A histidine sits in a loop of the PDZ domain of Xenopus laevis glutamate receptor-interacting protein 2, where its ring offers both a flat face and hydrogen-bonding nitrogens. This loop, a neighboring helix and nearby strands form the target site for a nanobody (VHH). All structures here are models, and computation alone decides whether a substitution strengthens, weakens or maintains binding.

The target sequence is: TIEITLCKEGNSFGFVMRGGAHEDWHKSRALVVTYVRPGGPADREGTLKVGDRLLCVDGISLHNITHTDALSILRQCSQEGVFQIEYDV

The starting nanobody is: EVQLVESGGGLVQPGGSLRLSCAASGGSLSDFSVGWFRQAPGKEREFVAAINARNGKAAYADSVKGRFTISADNSKNTAYLQMNSLKPEDTAVYYCAKDRGYGWDDWGQGTLVTVSS

Folding the sequences together gives this model.
């Protein structure tokens, strides 16, 4: 895993993710980055790539957390967020 | 092995308050995230709140934000969930769990909270 620190620009770290836990556990997916906004915080930092898995933010696990709750957790970050990620092989 | 025990549940009127405790043994709270989840009858278990006891950062489900406060007291190796302004829809069995990066585990037995007049 890799730890990165991103600073918000406006209300965003500059990436989009998909996945998350589902009530039907067979439909549950890992939280995966699907887009990194060119010129945004994640792009300027340079580590986060499409396909990377988000594991934790500020030491709070995103495992088995719904997409909606994961978005809420990200919104609750201060101007800096410390992310633990696992890159795609 | 870390074990978690919930307590503090009970019957309370709407608008009331309760404080739940999650006592850890066999390991330090500062080694993992502590989360509270709840499950109402016939529903899936849902996230309520989580805290990283090492740095004190916390996050909440939108449905409880502003009403519930999660905290950790490392000297007592216990996490707390202060629940204020309780509503009938908060009725559920509340579980605490931990996560060291491999997924939430070591779930407690649950403590029942009933909000009813």
């Amino acid at each position: 895993t890799i730890e990165i620190t991103l600073c918000k620009e406006g209300n965003s770290f500059g990436f989009v993710m998909r996945g998350g836990a589902h009530e039907d556990w067979h439909k549950s997916r890992a939280l995966v980055v699907t887009y990194v906004r060119p010129g945004g915080p994640a792009d300027r930092e340079g580590t986060l790539k499409v396909g990377d898995r988000l594991l934790c933010v500020d030491g709070i696990s995103l495992h088995n957390i719904t997409h909606t709750d994961a978005l809420s957790i990200l919104r609750q970050c201060s101007q800096e967020g410390v992310f633990q990620i696992e890159y795609d092989v | 092995e870390v074990q978690l025990v919930e307590s503090g549940g009970g019957l309370v009127q709407p608008g009331g308050s309760l404080r739940l405790s999650c006592a850890a043994s066999g390991g330090s709270l500062s080694d993992f995230s502590v989360g509270w989840f709840r499950q109402a009858p016939g529903k899936e278990r849902e996230f309520v709140a989580a805290i990283n006891a090492r740095n004190g950062k916390a996050a909440y489900a939108d449905s409880v934000k502003g009403r519930f406060t999660i905290s950790a007291d490392n000297s007592k190796n216990t996490a707390y969930l202060q629940m204020n302004s309780l509503k009938p829809e908060d009725t559920a069995v509340y579980y605490c769990a931990k996560d060291r990066g491999y997924g939430w585990d070591d779930w407690g037995q649950g403590t029942l909270v009933t909000v009813s007049s």

Numbering runs sequentially along each chain, without an antibody scheme. At the start, nanobody Ser33, Asn52, Asn55, Lys57, Asp99 and Trp104 meet the target loop between Asp58 and His63. Nanobody Phe47, Ala59, Tyr60, Asp62 and Lys65 lie along the target helix. Each variant makes substitutions in the parent sequence, the best nanobody so far, and is compared with it.

## Variant 1: positions 32, 103 and 104

Phe32Asn in CDR1, with Gly103Arg and Trp104Tyr in CDR3, greatly improves predicted binding. Arg103 rests against target His63, which glycine only grazed. Tryptophan lay against target Ser61 and hydrogen-bonded to the His63 backbone; Tyr104 lies against both, bonding to the Ser61 backbone and, through its own backbone, to His63. Nanobody Ser33 shifts its hydrogen bond from the backbone of target Gly59 to that of Ser61. Position 32 has no lasting contact either way. Closer enclosure of the histidine may explain the gain, although no substitution is isolated. All three enter the parent sequence.

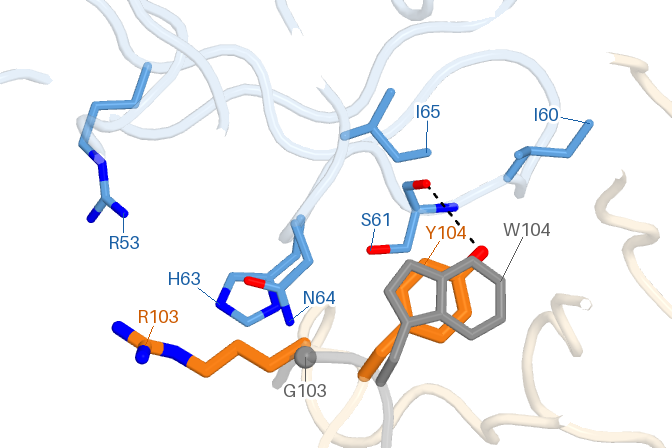
Trp104Tyr and Gly103Arg are shown with old side chains in gray, new ones in orange, and target residues, including Ser61 and His63, in blue. The close-ups each come from a single predicted structure, whose polar contacts are dashed; a bond that most other predictions lack is treated as absent in the text.

## Variant 2: positions 33, 58 and 102

With Ser33Leu, Ala58Val and Tyr102Met, the nanobody comes out far behind in the prediction. No reliable pose emerges, so only the old contacts offer clues. Leucine lacks the hydroxyl with which Ser33 bonds to the target's Ser61 backbone, and methionine replaces a ring lying against target Thr1, Leu55, Cys56 and Gln84. Ala58, in CDR2, hardly reaches the target.

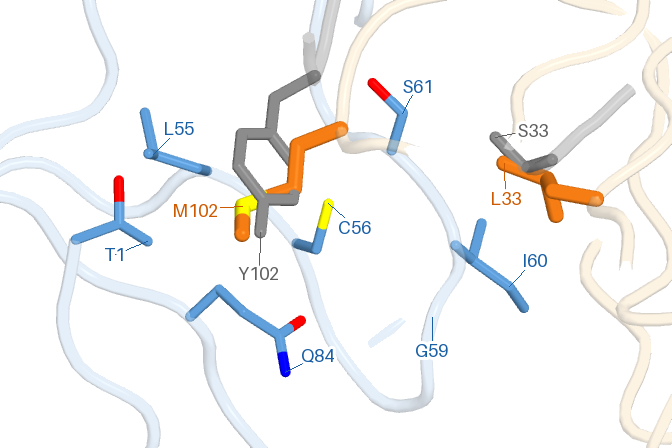
Tyr102Met and Ser33Leu appear with target Leu55, Cys56, Ser61 and Gln84.

## Variant 3: positions 33, 103 and 104

Ser33Ala, Arg103Ser and Tyr104Asn together sharply reduce predicted binding. Ala33 cannot make the serine's hydrogen bond and only brushes target Gly59 and Ile60. Neither Ser103 nor Asn104 holds a steady contact, whereas their predecessors covered target His63. The shorter side chains probably offer the loop too little surface. The parent sequence stands.

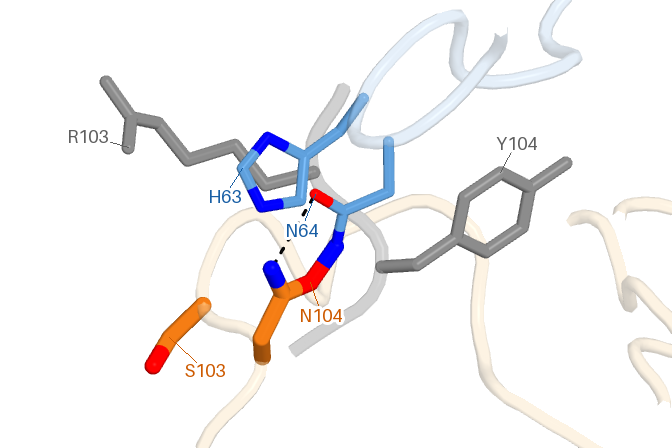
Tyr104Asn and Arg103Ser are seen near target His63 and Asn64, with the old nanobody laid onto the new pose.

## Variant 4: positions 59, 99 and 103

The combination of Ala59His, Asp99Val and Arg103Ser is predicted to destabilize the complex. In CDR2, His59 reaches target Ile60 and Gln76 as well as Ile73, the alanine's partner. Val99 and Ser103 still touch target Ser61 and His63, respectively. However, nanobody Ser33 loses its bond to the Ser61 backbone, returning to Gly59, and nanobody Asn52 and Asn55 lose contacts with the loop. Added bulk at the helix may displace the nanobody, but the cause is not isolated.

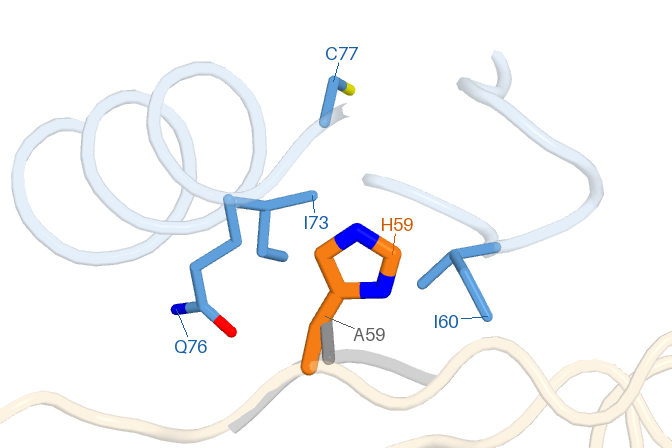
Ala59His is shown beside target Ile60, Ile73 and Gln76.

## Variant 5: position 102

Tyr102Thr alone reduces predicted binding. Threonine keeps contact with target Leu55 but gives up Thr1, Cys56, Gln84 and the backbone hydrogen bond to Ser61. Nearby, nanobody Tyr104 loses its hydrogen bonds and its packing against target His63. In this parent sequence, the ring at 102 appears to help seat the rest of CDR3, and it is retained.

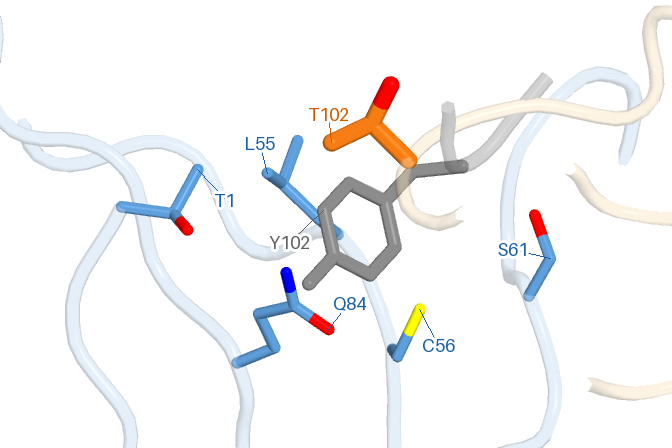
Tyr102Thr is drawn with target Thr1, Leu55, Cys56, Ser61 and Gln84.

## Variant 6: positions 31, 55 and 103

Asp31Tyr, Asn55Ser and Arg103Leu leave the variant behind in the prediction. Position 31 stays clear of the interface, while Ser55 drops the asparagine's hydrogen bond to the target's Asp58 backbone. Leu103 still lies against target His63, yet nanobody Ser33 and Tyr104 lose their hydrogen bonds to the loop. Covering the histidine seems insufficient when the surrounding polar contacts lapse.

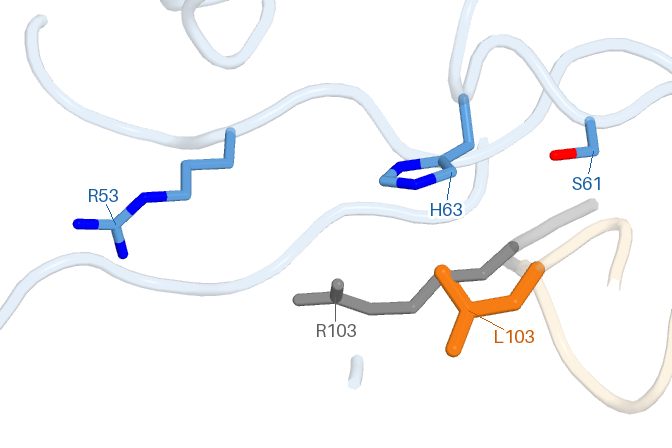
Arg103Leu appears with target Arg53, Ser61 and His63.

## Variant 7: positions 50, 99 and 102

When Ala50Tyr, Asp99Glu and Tyr102Val are combined, predicted binding falls steeply. The nanobody cannot be placed with confidence. Ala50 sat just within reach of target Ile60, and Asp99 lay against Ser61, so larger residues could crowd the loop. Valine also removes the ring covering target Leu55 and Cys56. These possibilities cannot be separated.

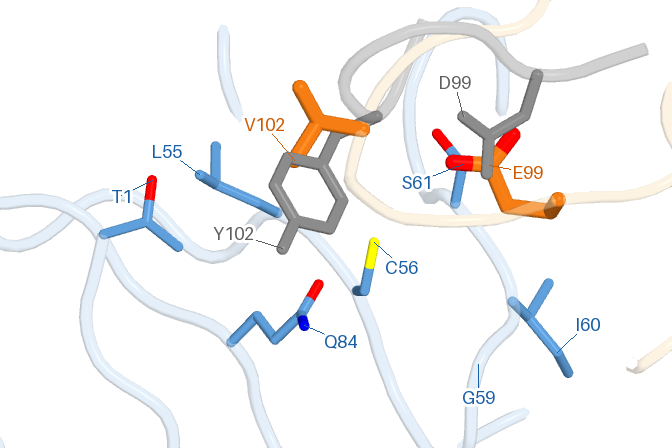
Tyr102Val and Asp99Glu are shown near target Leu55, Cys56, Ile60 and Ser61.

## Variant 8: positions 33, 102 and 104

Ser33Leu, Tyr102Gln and Tyr104Asp are predicted to destabilize the complex severely. The model offers no trustworthy arrangement of the chains. In the parent sequence, all three nanobody residues hydrogen-bond with target Ser61. Losing the serine hydroxyl and both CDR3 rings plausibly removes much of the hold on this loop.

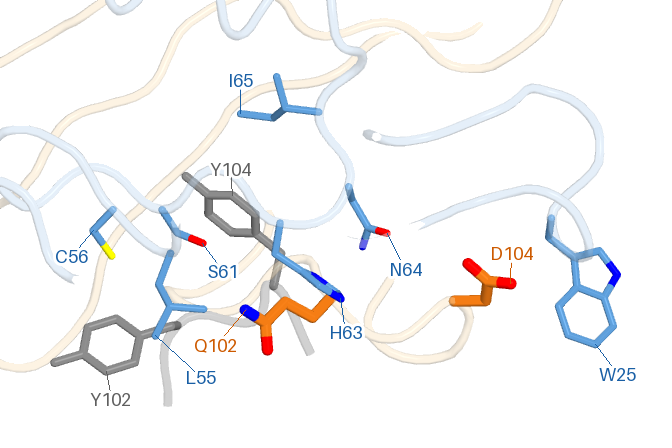
Tyr102Gln and Tyr104Asp are drawn with target Leu55, Ser61 and His63, the variant laid onto the earlier design's pose.

## Variant 9: position 58

Ala58Ser leaves predicted binding essentially unchanged. Both side chains merely skim target Ile60 and Gln76, so the added hydroxyl apparently finds no useful partner. The parent sequence keeps alanine.

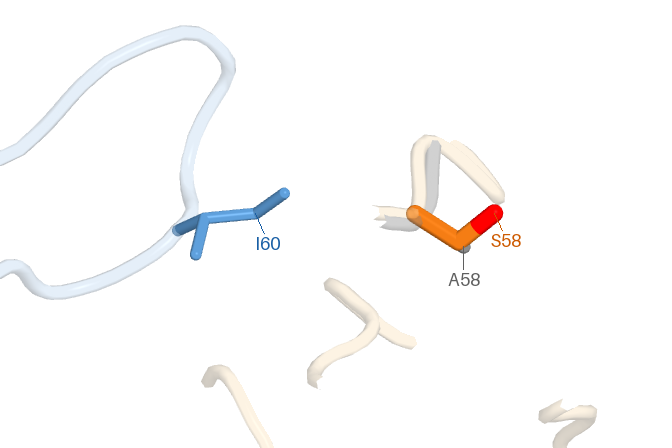
Ala58Ser is shown next to target Ile60.

## Variant 10: positions 52, 55 and 59

Three CDR2 substitutions, Asn52Leu, Asn55Ala and Ala59Trp, put the nanobody far behind in the prediction. Its position on the target becomes uncertain. The asparagines had hydrogen-bonded to the backbone of target Gly59 and Asp58, which the new side chains cannot do. Tryptophan may also be too large where alanine met target Ile73.

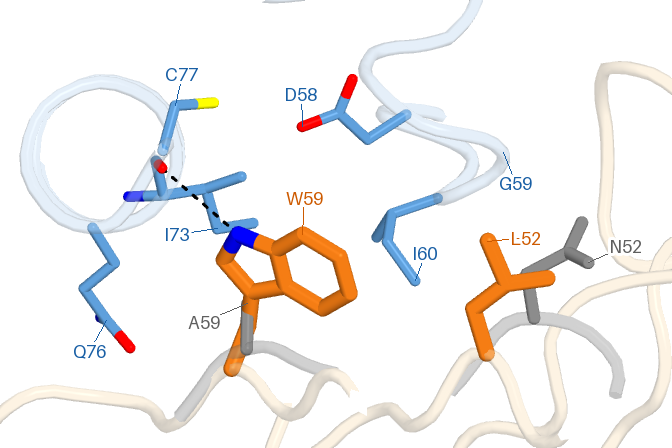
Ala59Trp and Asn52Leu appear with target Asp58, Gly59, Ile73 and Gln76.

## Variant 11: position 99

Asp99Thr, in CDR3, is predicted to stabilize the complex. Aspartate lay against target Ser61, whereas threonine scarcely reaches it, and nanobody Tyr102 loses contact with target Thr1, Cys56 and Gln84. The contacts therefore do not explain the gain. Removing a partly buried negative charge might help, although uncharged valine brought no net benefit in variant 4, where it had two companions. Thr99 joins the parent sequence.

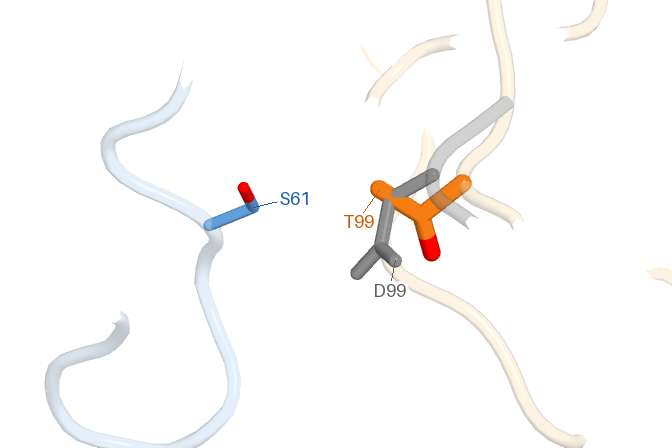
Asp99Thr is drawn beside target Ser61.

## Variant 12: positions 57, 99 and 103

Under Lys57Leu, Thr99Phe and Arg103Lys, predicted binding is greatly reduced. Leu57 still touches target Asp58 but cannot form the lysine's salt bridge. Lys103 only grazes target His63, which arginine both covers and hydrogen-bonds in the current parent sequence, suggesting that positive charge alone does not replace the flat guanidinium group. Phe99 lies against target Ser61, while nanobody Ser33 loses its bond there. Any of these changes could contribute.

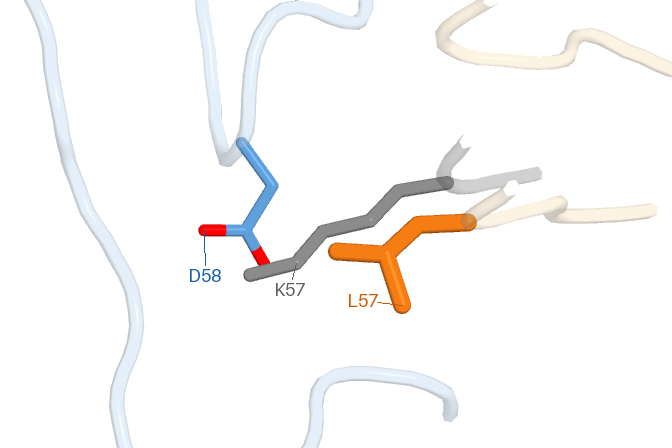
Lys57Leu is shown facing target Asp58.

## Variant 13: positions 58, 102 and 104

Ala58Pro, Tyr102Arg and Tyr104Val produce a large drop in predicted binding. No dependable pose is found. Proline could distort CDR2, arginine brings a charge where Tyr102 met the hydrophobic target Leu55, and valine lacks the ring that spanned target Ser61 and His63. None is carried forward.

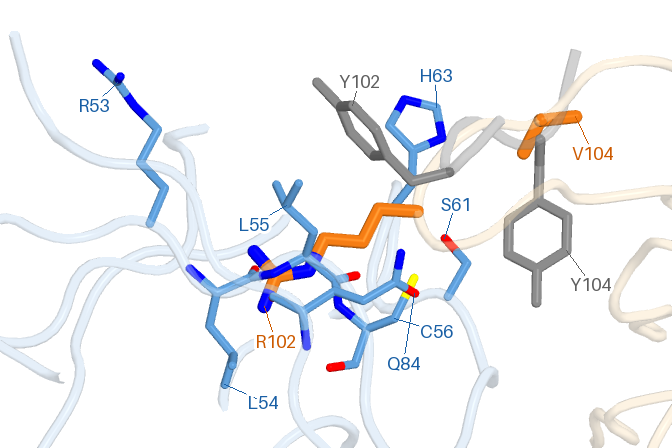
Tyr102Arg and Tyr104Val appear with target Leu55, Ser61 and His63, the variant laid onto the earlier design's pose.

## Variant 14: position 102

After Tyr102Phe, predicted binding is about the same. Phenylalanine preserves both the packing on target Leu55 and the backbone hydrogen bond to Ser61, although framework Phe37 loses touch with target Ile65. The tyrosine hydroxyl thus seems dispensable here. The parent sequence is unaltered.

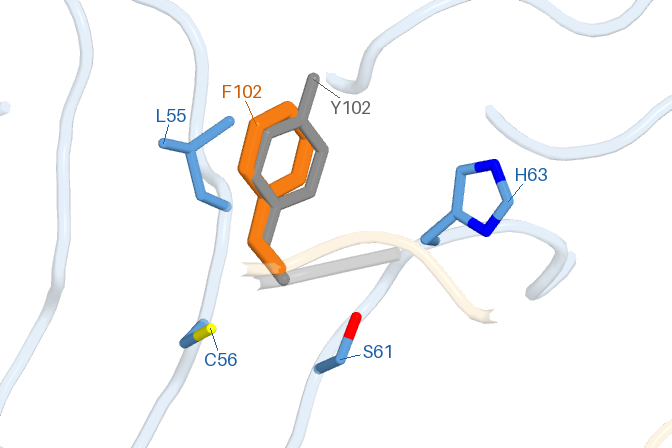
Tyr102Phe is drawn with target Leu55, Cys56, Ser61 and His63.

## Variant 15: positions 29, 55 and 102

With Leu29Ile, Asn55Asp and Tyr102Thr, the variant comes out ahead in the prediction. Neither Ile29 nor Asp55 contacts the target steadily, and Asn55 had by now only a marginal contact with target Asp58. Thr102 keeps the backbone bond to target Ser61 and touches Cys56 as well as Leu55, while nanobody Tyr104 regains its bond to the Ser61 backbone. The same threonine was unfavorable in variant 5, so its effect may depend on Thr99, or its companions may supply the gain. All three pass into the parent sequence.

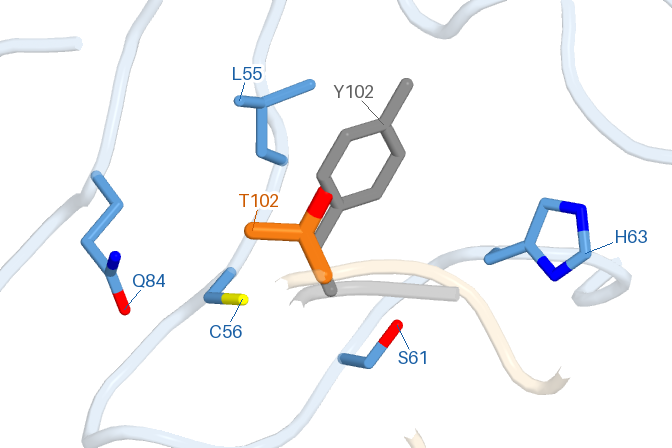
Tyr102Thr is shown with target Leu55, Cys56, Ser61 and His63.

## Variant 16: position 33

Ser33Tyr by itself is predicted to destabilize the complex strongly. Serine fits against target Ile60 and hydrogen-bonds to the Ser61 backbone; tyrosine does neither and lies against Gly59 instead. Nanobody Asn52 also loses its bond to the target's Asp58 backbone. The position probably needs both small size and a hydroxyl, consistent with the earlier leucine and alanine variants.

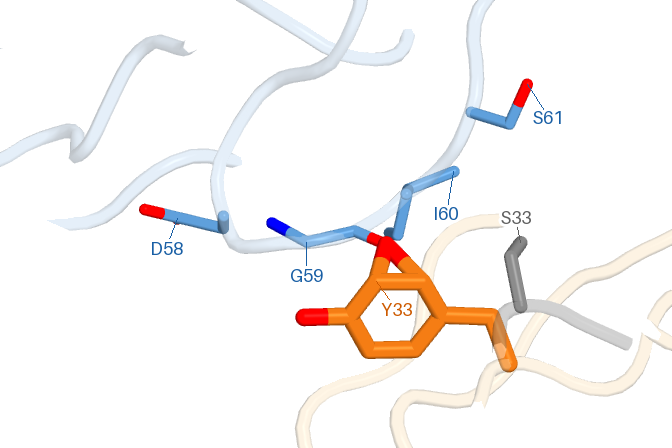
Ser33Tyr appears beside target Asp58, Gly59, Ile60 and Ser61.

## Variant 17: positions 51, 103 and 104

Ile51Leu, Arg103His and Tyr104Ala reduce predicted binding by a wide margin. The resulting pose is too uncertain to interpret. Ile51, in CDR2, only brushed target Ile60, so the likelier cause is replacement of the pair that covered and hydrogen-bonded to target His63.

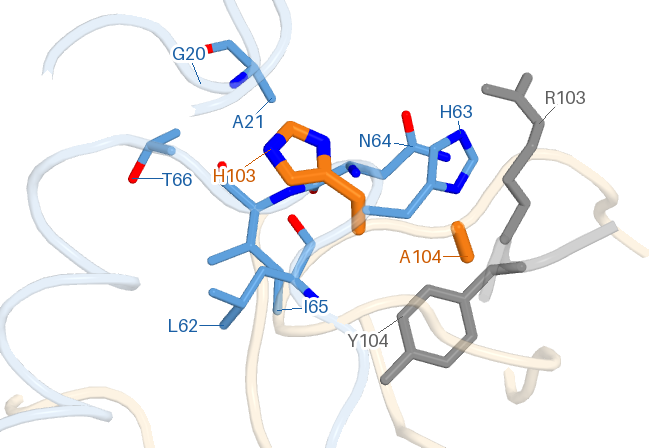
Arg103His and Tyr104Ala are drawn near target His63 and Asn64, the variant laid onto the earlier design's pose.

## Variant 18: positions 33, 52 and 104

Ser33Lys, Asn52Thr and Tyr104Phe leave the nanobody far behind in the prediction. The model settles on no convincing complex. Each substitution alters a side chain that hydrogen-bonded to the target backbone, at Ser61 for Ser33 and Tyr104, and at Asp58 for Asn52. A long lysine at 33 might suffice to explain the result, so the value of the Tyr104 hydroxyl remains open.

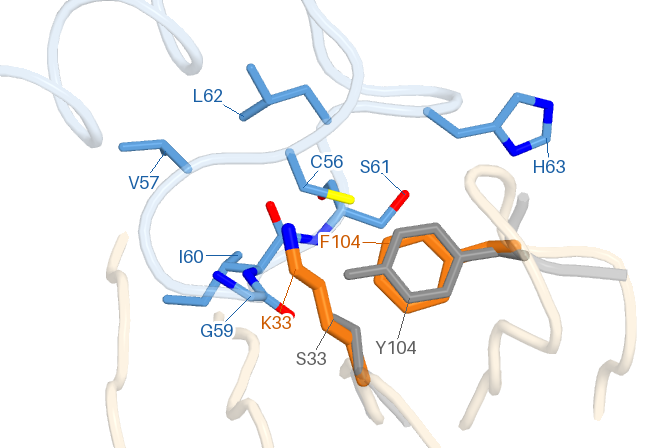
Tyr104Phe and Ser33Lys appear with target Ile60, Ser61 and His63, the variant laid onto the earlier design's pose.

## What the target wants

The best design is variant 15, carrying Leu29Ile, Phe32Asn, Asn55Asp, Asp99Thr, Tyr102Thr, Gly103Arg and Trp104Tyr. It comes out far ahead of the starting nanobody in the prediction, with a moderately confident interface.

Its sequence is: EVQLVESGGGLVQPGGSLRLSCAASGGSISDNSVGWFRQAPGKEREFVAAINARDGKAAYADSVKGRFTISADNSKNTAYLQMNSLKPEDTAVYYCAKTRGTRYDDWGQGTLVTVSS

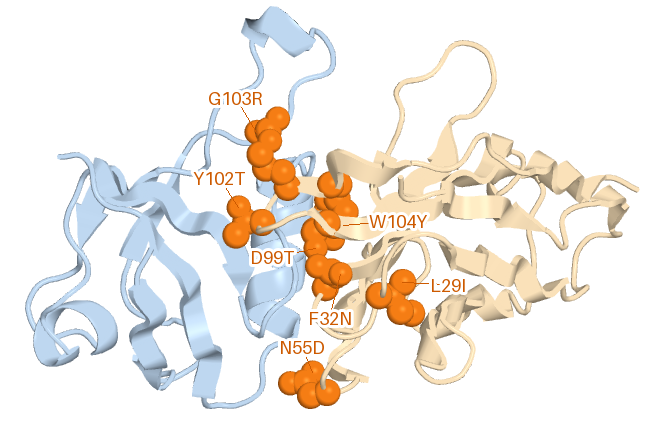
The whole final complex shows the target in pale blue, the nanobody in pale orange, and side chains that differ from the start as orange spheres.

The predictions favor a binder that hydrogen-bonds along the target loop from Asp58 to His63 and covers the histidine. Nanobody position 33 is best served by a small serine reaching the Ser61 backbone. Arg103 and Tyr104 provide flat, hydrogen-bonding groups around target His63, although neither was varied alone. In CDR2, the favored design keeps Asn52 against the target backbone and Lys57 paired with target Asp58.

Threonine is preferred to aspartate at nanobody position 99. Position 102 favors an uncharged residue that touches target Leu55 and keeps its backbone bond to Ser61: tyrosine, phenylalanine or, depending on the surrounding sequence, threonine. Along the target helix, nanobody Phe47 and a small Ala59 meet Ile73, while Tyr60, Asp62 and Lys65 engage Ser72 and Gln76.

The clearest thing to avoid is bulk at nanobody position 33. On the weaker evidence of combined substitutions, the predictions also disfavor large residues at 50, 59 and 99, loss of the Lys57 charge, and shorter side chains at 103 and 104.